Q: The target is the mycobacterial lipoprotein LpqH.

Target sequence: MVCSTNEGRFSIAVGDMLTGVIVGLEPDASAVHSAGLGTVDGVVLSFTEGAPGNNATATKTGNSYKISGTATGVDNAGQQVSKTFEVDATCP

Starting nanobody: QVQLQESGGGSVQAGGSLKLSCAASGRVSSLPIVGWFRQAPGQDREFVATIYENGSTDYADSVKGRFTISRDNAKNTGYLQMNSLKPEDTAVYYCAAWVIGPSSKWDFERYWGQGTQVTVSS

Predicted complex (target, then binder):
Amino acid sequence: MVCSTNEGRFSIAVGDMLTGVIVGLEPDASAVHSAGLGTVDGVVLSFTEGAPGNNATATKTGNSYKISGTATGVDNAGQQVSKTFEVDATCP
Amino acid sequence: QVQLQESGGGSVQAGGSLKLSCAASGRVSSLPIVGWFRQAPGQDREFVATIYENGSTDYADSVKGRFTISRDNAKNTGYLQMNSLKPEDTAVYYCAAWVIGPSSKWDFERYWGQGTQVTVSS
């Protein structure tokens, strides 16, 4: 789990490059801007702030973040797929 | 879109060294996270190394002390320096990266390269 800030972008990466999730959010957890979940059951899933069917919220307690929401993707048949996600992380 | 191109693979004797490169091209602003994986015939894909946006690194136990991951942010290129190679390191090596596209600083997408063969003879 890695928390980083680069050029005004705060992000939390959890898991490895194969199975992991990356979340872009405000450091004070006031807004979640994006999340990449990678490929889940053959479907690329992501959360994008403002996109239809997409939502996410975060809370911060001390250095700990709880992020939850709904990400979407499109399957091989062209149907939208939605999945909920939750990320718990503690930044140093 | 974005493509990751590995290079630097080849054949080498045990104890030798190789340096792999993973260059991102297309609509890329940055590569915040770069990783390397490998797959030997008949085996599952195995984690090798990751370098994160803050510069921290993580390695598989089997390669610690022999392999070094690095990145050149100006070139959007990741590297894997492989020293003290063993026949057990023989595999196709794949790079993977989270990239930031040009549309938004929040535009994270994960890409995989096509792989490069590394063969270590005893």
């Amino acid at each position: 789990m890695v928390c980083s800030t680069n050029e005004g972008r705060f992000s939390i990466a959890v898991g490895d490059m194969l199975t992991g999730v990356i979340v872009g959010l405000e450091p004070d957890a006031s807004a979640v801007h994006s999340a990449g979940l990678g490929t889940v059951d053959g479907v690329v899933l992501s959360f994008t702030e403002g996109a239809p069917g997409n939502n996410a919220t975060a809370t911060k307690t001390g250095n700990s973040y709880k992020i939850s929401g709904t990400a979407t993707g499109v399957d091989n048949a062209g149907q939208q797929v939605s999945k909920t996600f939750e990320v718990d992380a503690t930044c140093p | 879109q974005v493509q990751l191109q590995e290079s630097g693979g080849g054949s080498v004797q045990a104890g030798g060294s190789l340096k792999l490169s993973c260059a991102a091209s297309g609509r890329v602003s940055s590569l915040p996270i770069v990783g390397w994986f490998r797959q030997a015939p008949g085996q599952d894909r195995e984690f090798v190394a990751t370098i994160y946006e803050n510069g921290s690194t993580d390695y598989a136990d089997s390669v610690k002390g022999r392999f070094t991951i690095s990145r050149d942010n100006a070139k959007n290129t990741g590297y894997l320096q492989m020293n003290s190679l063993k026949p057990e390191d023989t595999a196709v090596y794949y790079c993977a990266a989270w990239v930031i596209g040009p549309s938004s600083k929040w535009d994270f997408e994960r890409y995989w390269g096509q792989g490069t063969q590394v063969t270590v003879s005893s």

A: All structures and binding outcomes here are predictions from a modelled interface, not measurements.

Q: Numbering each chain sequentially, how does E to D at position 53 of the binder compare with the starting design?

A: It probably underperforms. In CDR2, E53 forms a salt bridge with target R9 and hydrogen bonds with target S4 and N6. Aspartate keeps the charge but may be too short to reach these partners. The variant has no reliable pose to confirm that.

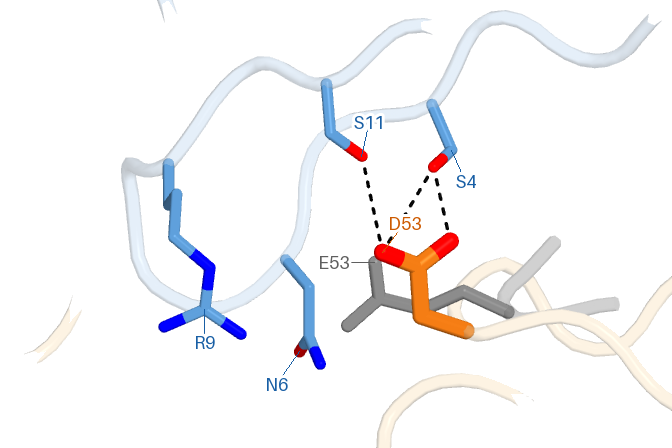
E to D at position 53, with the old side chain gray, the new one orange, and target S4, N6 and R9 blue. Dashes in these pictures mark polar contacts in a single prediction; only those that persist from model to model count as bonds in the text.

Q: Does binding get worse or better with T to W at position 50, Y to L at 52 and F to L at 108?

A: Far worse, the prediction says. Binder T50 grazes target M17, Y52 rests on target V2, and F108 covers target R9, I22 and G24. The variant cannot be placed with confidence, and no single mutation can be blamed.

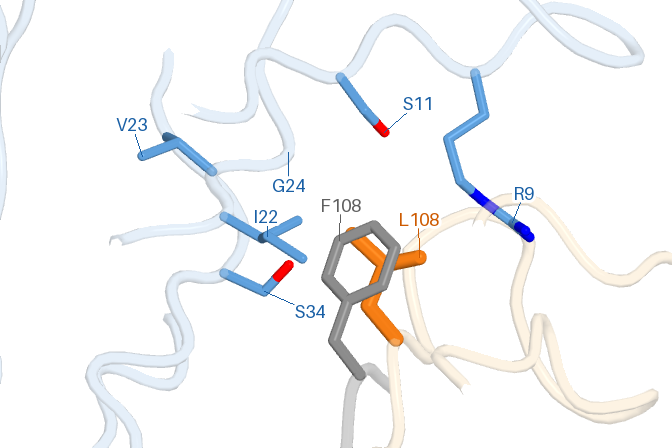
F to L at position 108, with target R9, I22 and G24.

Q: Is E to L at position 53 better, worse or the same as the running best?

A: Predicted to be worse, with no dependable pose. Leucine can make neither the salt bridge to target R9 nor the side-chain hydrogen bonds. Together with the aspartate result, this suggests that both charge and reach matter.

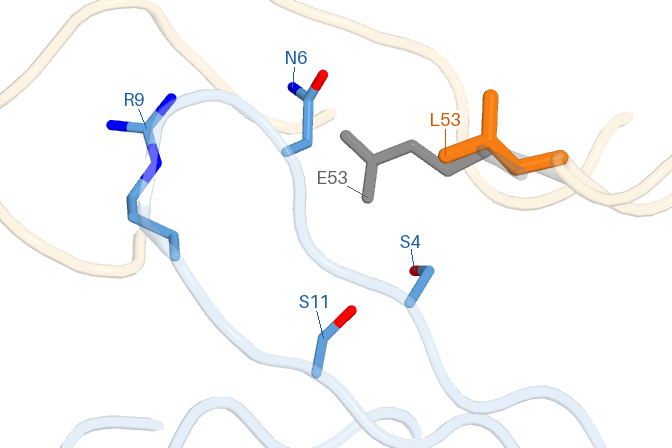
E to L at position 53, with target S4, N6 and R9.

Q: Does R to P at position 110 weaken the interaction?

A: Yes, it is expected to weaken it greatly. In CDR3, R110 lies against target M17 and L18 and hydrogen bonds to their backbone. Proline cannot donate those bonds and may distort the loop, though its placement is uncertain.

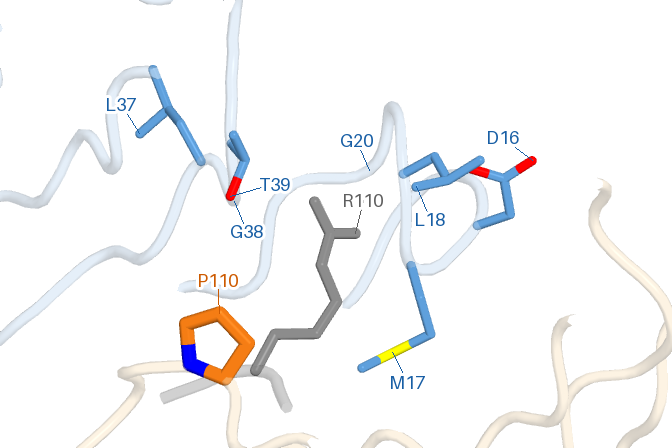
R to P at position 110, with target M17 and L18.

Q: Is the interaction likely to be reinforced by I to A at position 100?

A: No, it is predicted to be undermined. I100 in CDR3 leans on target R9, and alanine probably covers less of that long side chain. No trustworthy pose emerges.

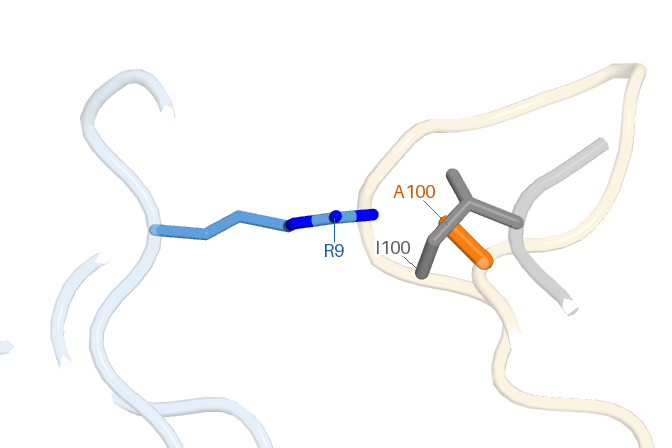
I to A at position 100, with target R9.

Q: How does S to M at position 56 affect the binder?

A: It probably matches the running best. S56 in CDR2 only brushes target V2, while methionine settles against it. The added contact brings no clear predicted gain, so the starting design stays.

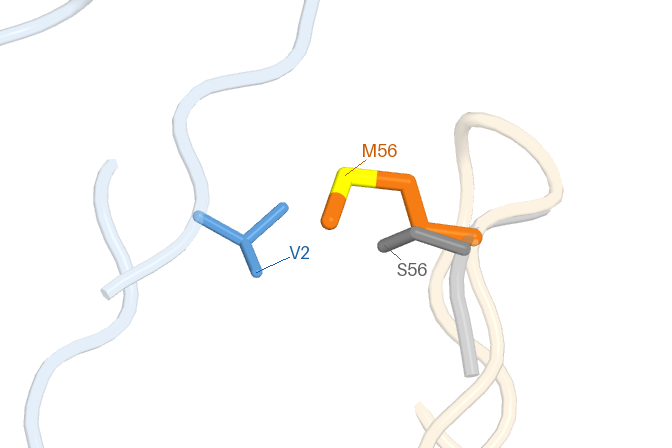
S to M at position 56, with target V2.

Q: Does binding get worse or better with I to E at position 33, D to R at 58 and F to L at 108?

A: Better, by prediction, and this becomes the running best. E33 in CDR1 keeps isoleucine's contact with target M17. R58 skims target G15 and D16, where aspartate has no steady partner, and a positive charge may suit the acidic D16. L108 sits on target A35 instead of R9, I22 and G24.

Elsewhere, framework F37 and F47 gain target D16, and binder Y52 gains target A13, while hydrogen bonds to target N6, G8 and L18 are lost. The interface seems to resettle, and the credit belongs to the mutations as a set.

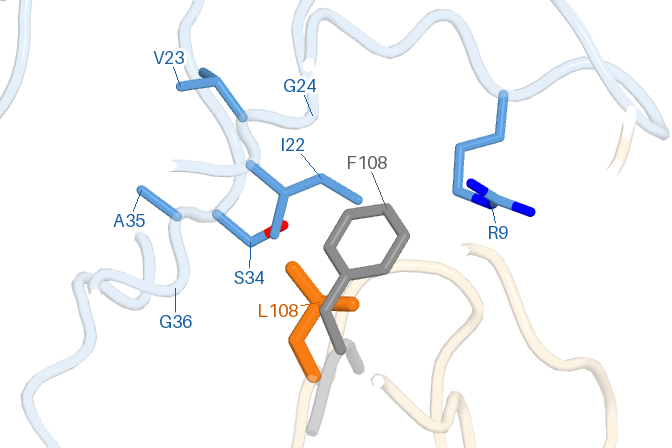
F to L at position 108, with target R9, I22, G24 and A35.

Q: Is the variant with P to Y at position 32, Y to W at 52 and D to F at 107 better, worse or the same?

A: Much worse, as computed. Binder P32 lightly touches target R9 and I22, Y52 lies on target V2 and A13, and D107 just reaches target T48. Each replacement is bulkier, so crowding is plausible, but there is no reliable pose to show it.

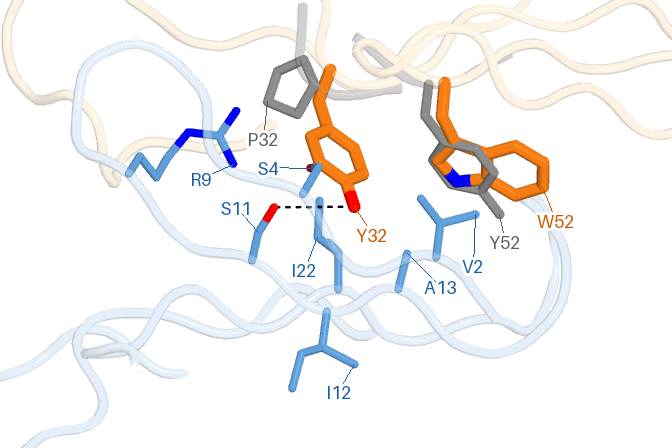
P to Y at position 32 and Y to W at 52, with target V2, R9, A13 and I22.

Q: Do S to G at position 30, Y to W at 52 and E to R at 53 weaken the interaction?

A: Yes, the predicted loss is large, and the new contacts are uncertain. Binder S30 grazes target R9, and E53 pairs with it. Arginine at 53 would turn that attraction into repulsion, although the glycine, or the larger ring near target V2 and A13, may also contribute.

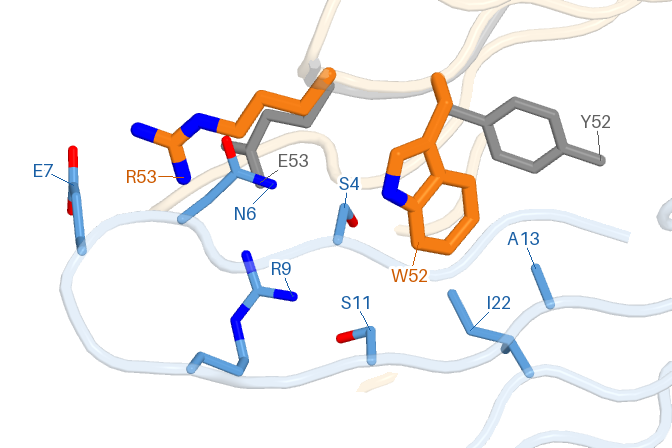
Y to W at position 52 and E to R at 53, laid onto the earlier design's pose, with target N6, R9 and A13.

Q: Are E to R at position 33, L to N at 108 and R to P at 110 likely to reinforce the interaction?

A: No, they are expected to undermine it badly, leaving no convincing pose. They reverse a charge beside target M17 and put a polar group by target A35. They also remove R110, which now hydrogen bonds to target T39 and the M17 backbone. Proline there already fares poorly alone in the starting design, making it a suspect.

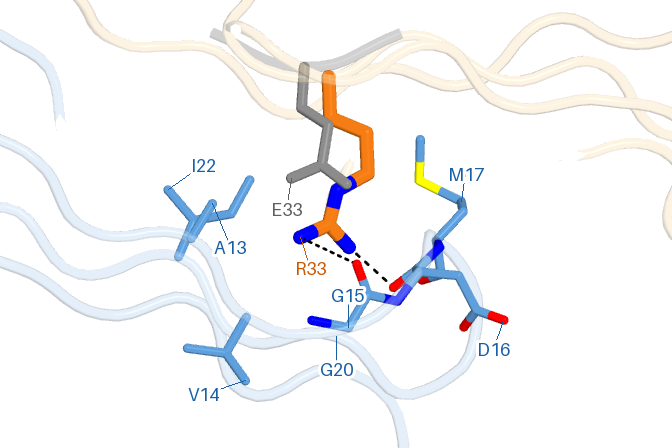
E to R at position 33, with target D16, M17 and I22.

Q: How do N to H at position 54, A to D at 96 and W to M at 98 affect the binder?

A: It probably falls far below the running best. Binder N54 touches target S4, A96 touches target M17, and W98 spans target M17, I22 and G36. Adding a charge and removing a broad ring could both spoil this nonpolar patch, but the variant's placement is unresolved.

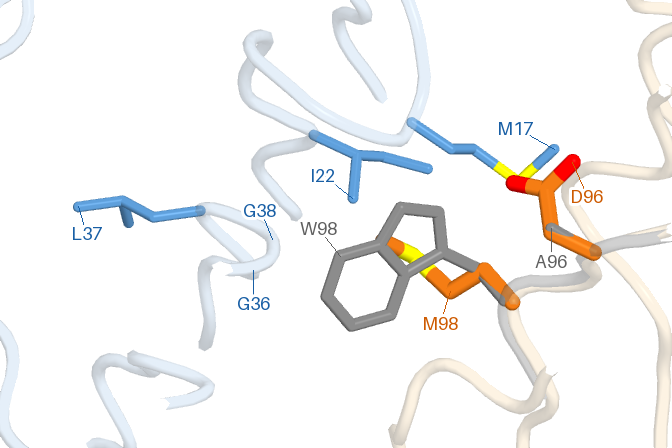
W to M at position 98 and A to D at 96, laid onto the earlier design's pose, with target M17, I22 and G36.

Q: Does binding get worse or better with E to Y at position 33, W to E at 98 and L to F at 108?

A: Far worse in the prediction, with no settled pose. Larger rings replace the side chains touching target M17 and A35, while a carboxylate replaces the tryptophan over target M17 and I22. Losing W98 is again a plausible cause, though neither round isolates it.

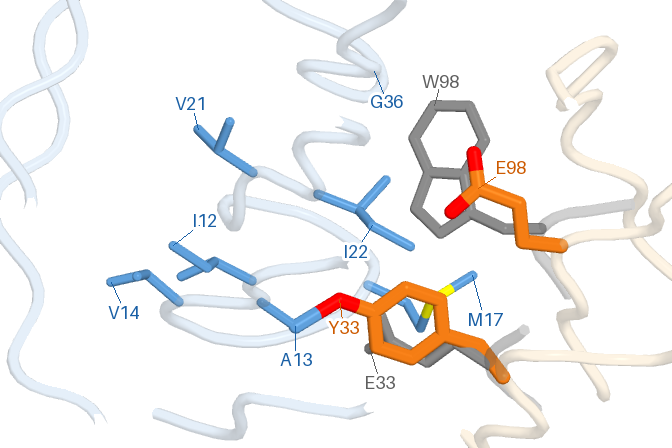
W to E at position 98 and E to Y at 33, with target M17, I22 and G36.

Q: Is R to F at position 110 better, worse or the same as the running best?

A: Predicted to be far better, and it is carried forward. Arginine lies on target G38 and T39 and hydrogen bonds to T39 and the M17 backbone. Phenylalanine gives up those bonds and nestles among target M17, L18, T39 and V44. Covering this largely hydrophobic surface apparently outweighs both the lost bonds and binder F37's lost contact with target D16.

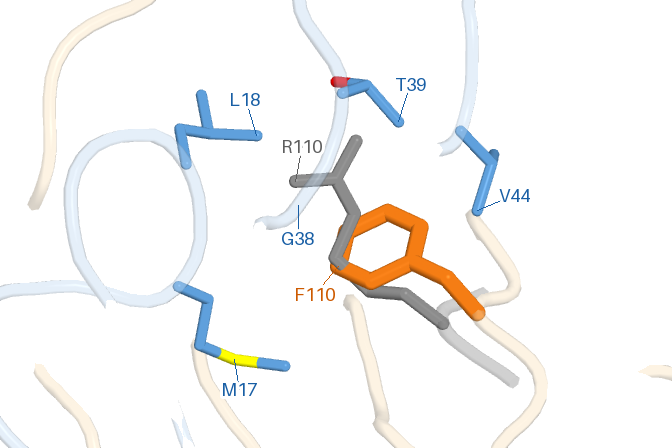
R to F at position 110, with target M17, L18, T39 and V44.

Q: Do E to A at position 33, Y to W at 52 and I to V at 100 weaken the interaction?

A: Yes, the modelled interaction weakens. Binder A33 still meets target M17, and V100 still meets target R9. W52 keeps target V2 and A13 and adds D16, but lacks the hydrogen bond that tyrosine now makes to the target's G15 backbone. Binder F37, A96 and W98 all lose M17. These losses may outweigh the new contacts of binder T50 with M17 and binder K105 with target G8 and R9.

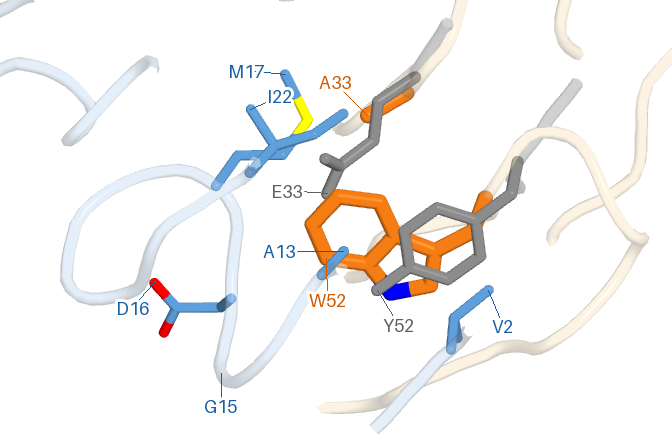
Y to W at position 52 and E to A at 33, with target V2, A13, G15, D16 and M17.

Q: Is the interaction likely to be reinforced by A to T at position 96?

A: No, it is predicted to be severely undermined. Threonine still touches target M17, and binder T50 joins it, but W98 loses its contact there. The branched side chain may disturb the fit between tryptophan and methionine, suggesting little spare room at this end of CDR3.

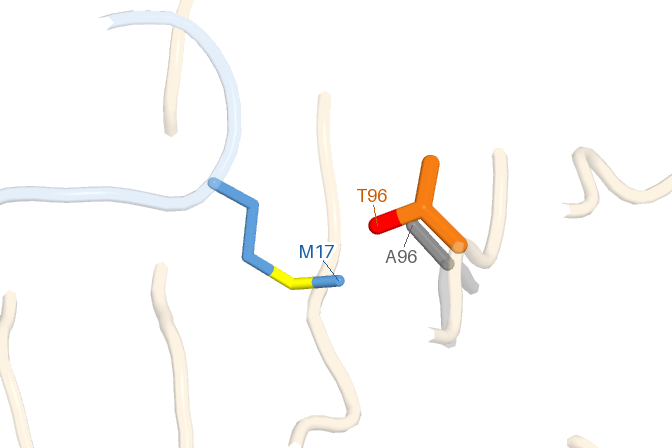
A to T at position 96, with target M17.

Q: How do S to D at position 30, E to I at 53 and L to F at 108 affect the binder?

A: It probably underperforms the running best. I53 keeps target N6 but loses the salt bridge to target R9, while D30 gains its own bridge to R9 and a hydrogen bond to N6. F108 spreads beyond target A35 to R9, I22, V23, G24 and S34, and binder Y52 loses its bond to target G15. With so much gained, the contacts do not readily explain the decline.

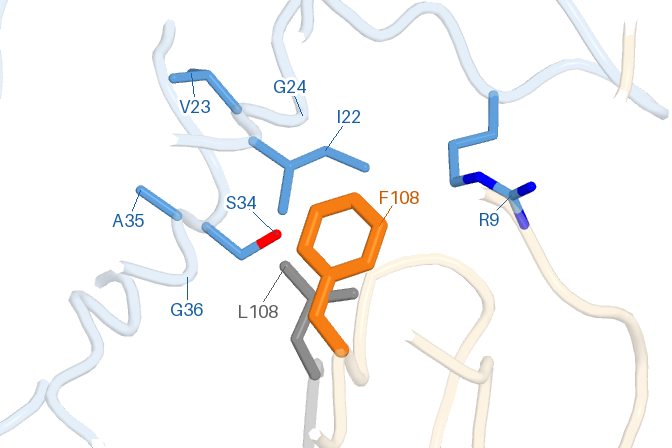
L to F at position 108, with target R9, I22, S34 and A35.

Q: Does binding get worse or better with G to N at position 35, A to G at 96 and L to I at 108?

A: Much worse is the expectation, and no firm pose emerges. Binder G35 grazes target M17 and A96 presses against it, so enlarging one and shrinking the other may spoil that fit. Isoleucine also changes the shape offered to target A35. The effects cannot be separated.

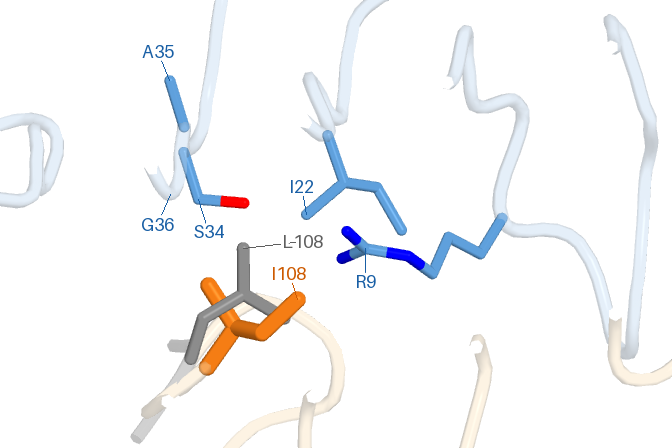
L to I at position 108, with target I22, S34 and A35.

Q: Is the variant with E to I at position 53, R to N at 58 and F to S at 110 better, worse or the same?

A: Far worse, as modelled. I53 touches target N6 but cannot pair with R9, and N58 loses the hydrogen bond that arginine now makes to the target's G15 backbone. S110 only skims target M17 and V44, probably leaving the hydrophobic patch exposed. New contacts of binder F37 with target D16 and binder W106 with target L25 do not compensate.

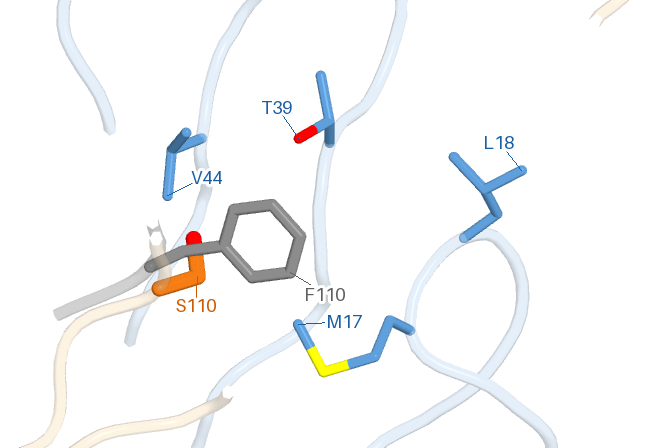
F to S at position 110, with target M17, L18, T39 and V44.

Q: Which design comes out best overall?

A: The one with I to E at position 33, D to R at 58, F to L at 108 and R to F at 110. It is predicted to bind far better than the start, with a confidently modelled interface.

Its sequence: QVQLQESGGGSVQAGGSLKLSCAASGRVSSLPEVGWFRQAPGQDREFVATIYENGSTRYADSVKGRFTISRDNAKNTGYLQMNSLKPEDTAVYYCAAWVIGPSSKWDLEFYWGQGTQVTVSS

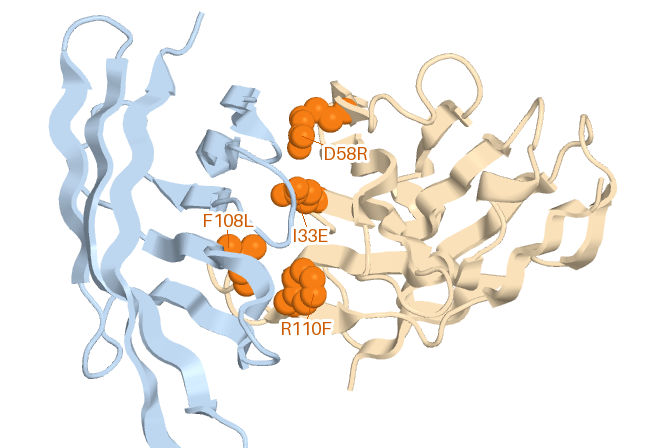
The whole final complex, with the target pale blue, the binder pale orange, and side chains that differ from the start as orange spheres.

Q: What does this target want from a binder?

A: The predictions favor close, mostly hydrophobic packing around target M17 and L18. The clearest gain is an aromatic ring at binder position 110, alongside a broad W98, a small A96, and framework F37 and W112.

Around target R9, they favor a long acidic side chain at binder position 53 and nonpolar bulk at 100, with W106 also in contact. Binder Y52 and R58 offer hydrogen bonds to the target's G15 backbone, although E33, R58 and L108 are supported only as a group.

They disfavor proline at 110, threonine at 96, alanine at 100, and aspartate or leucine at 53. Combinations that replace Y52 or W98 also fare poorly. Extra contacts alone do not ensure better predicted binding, especially when the fit around target M17 is disturbed.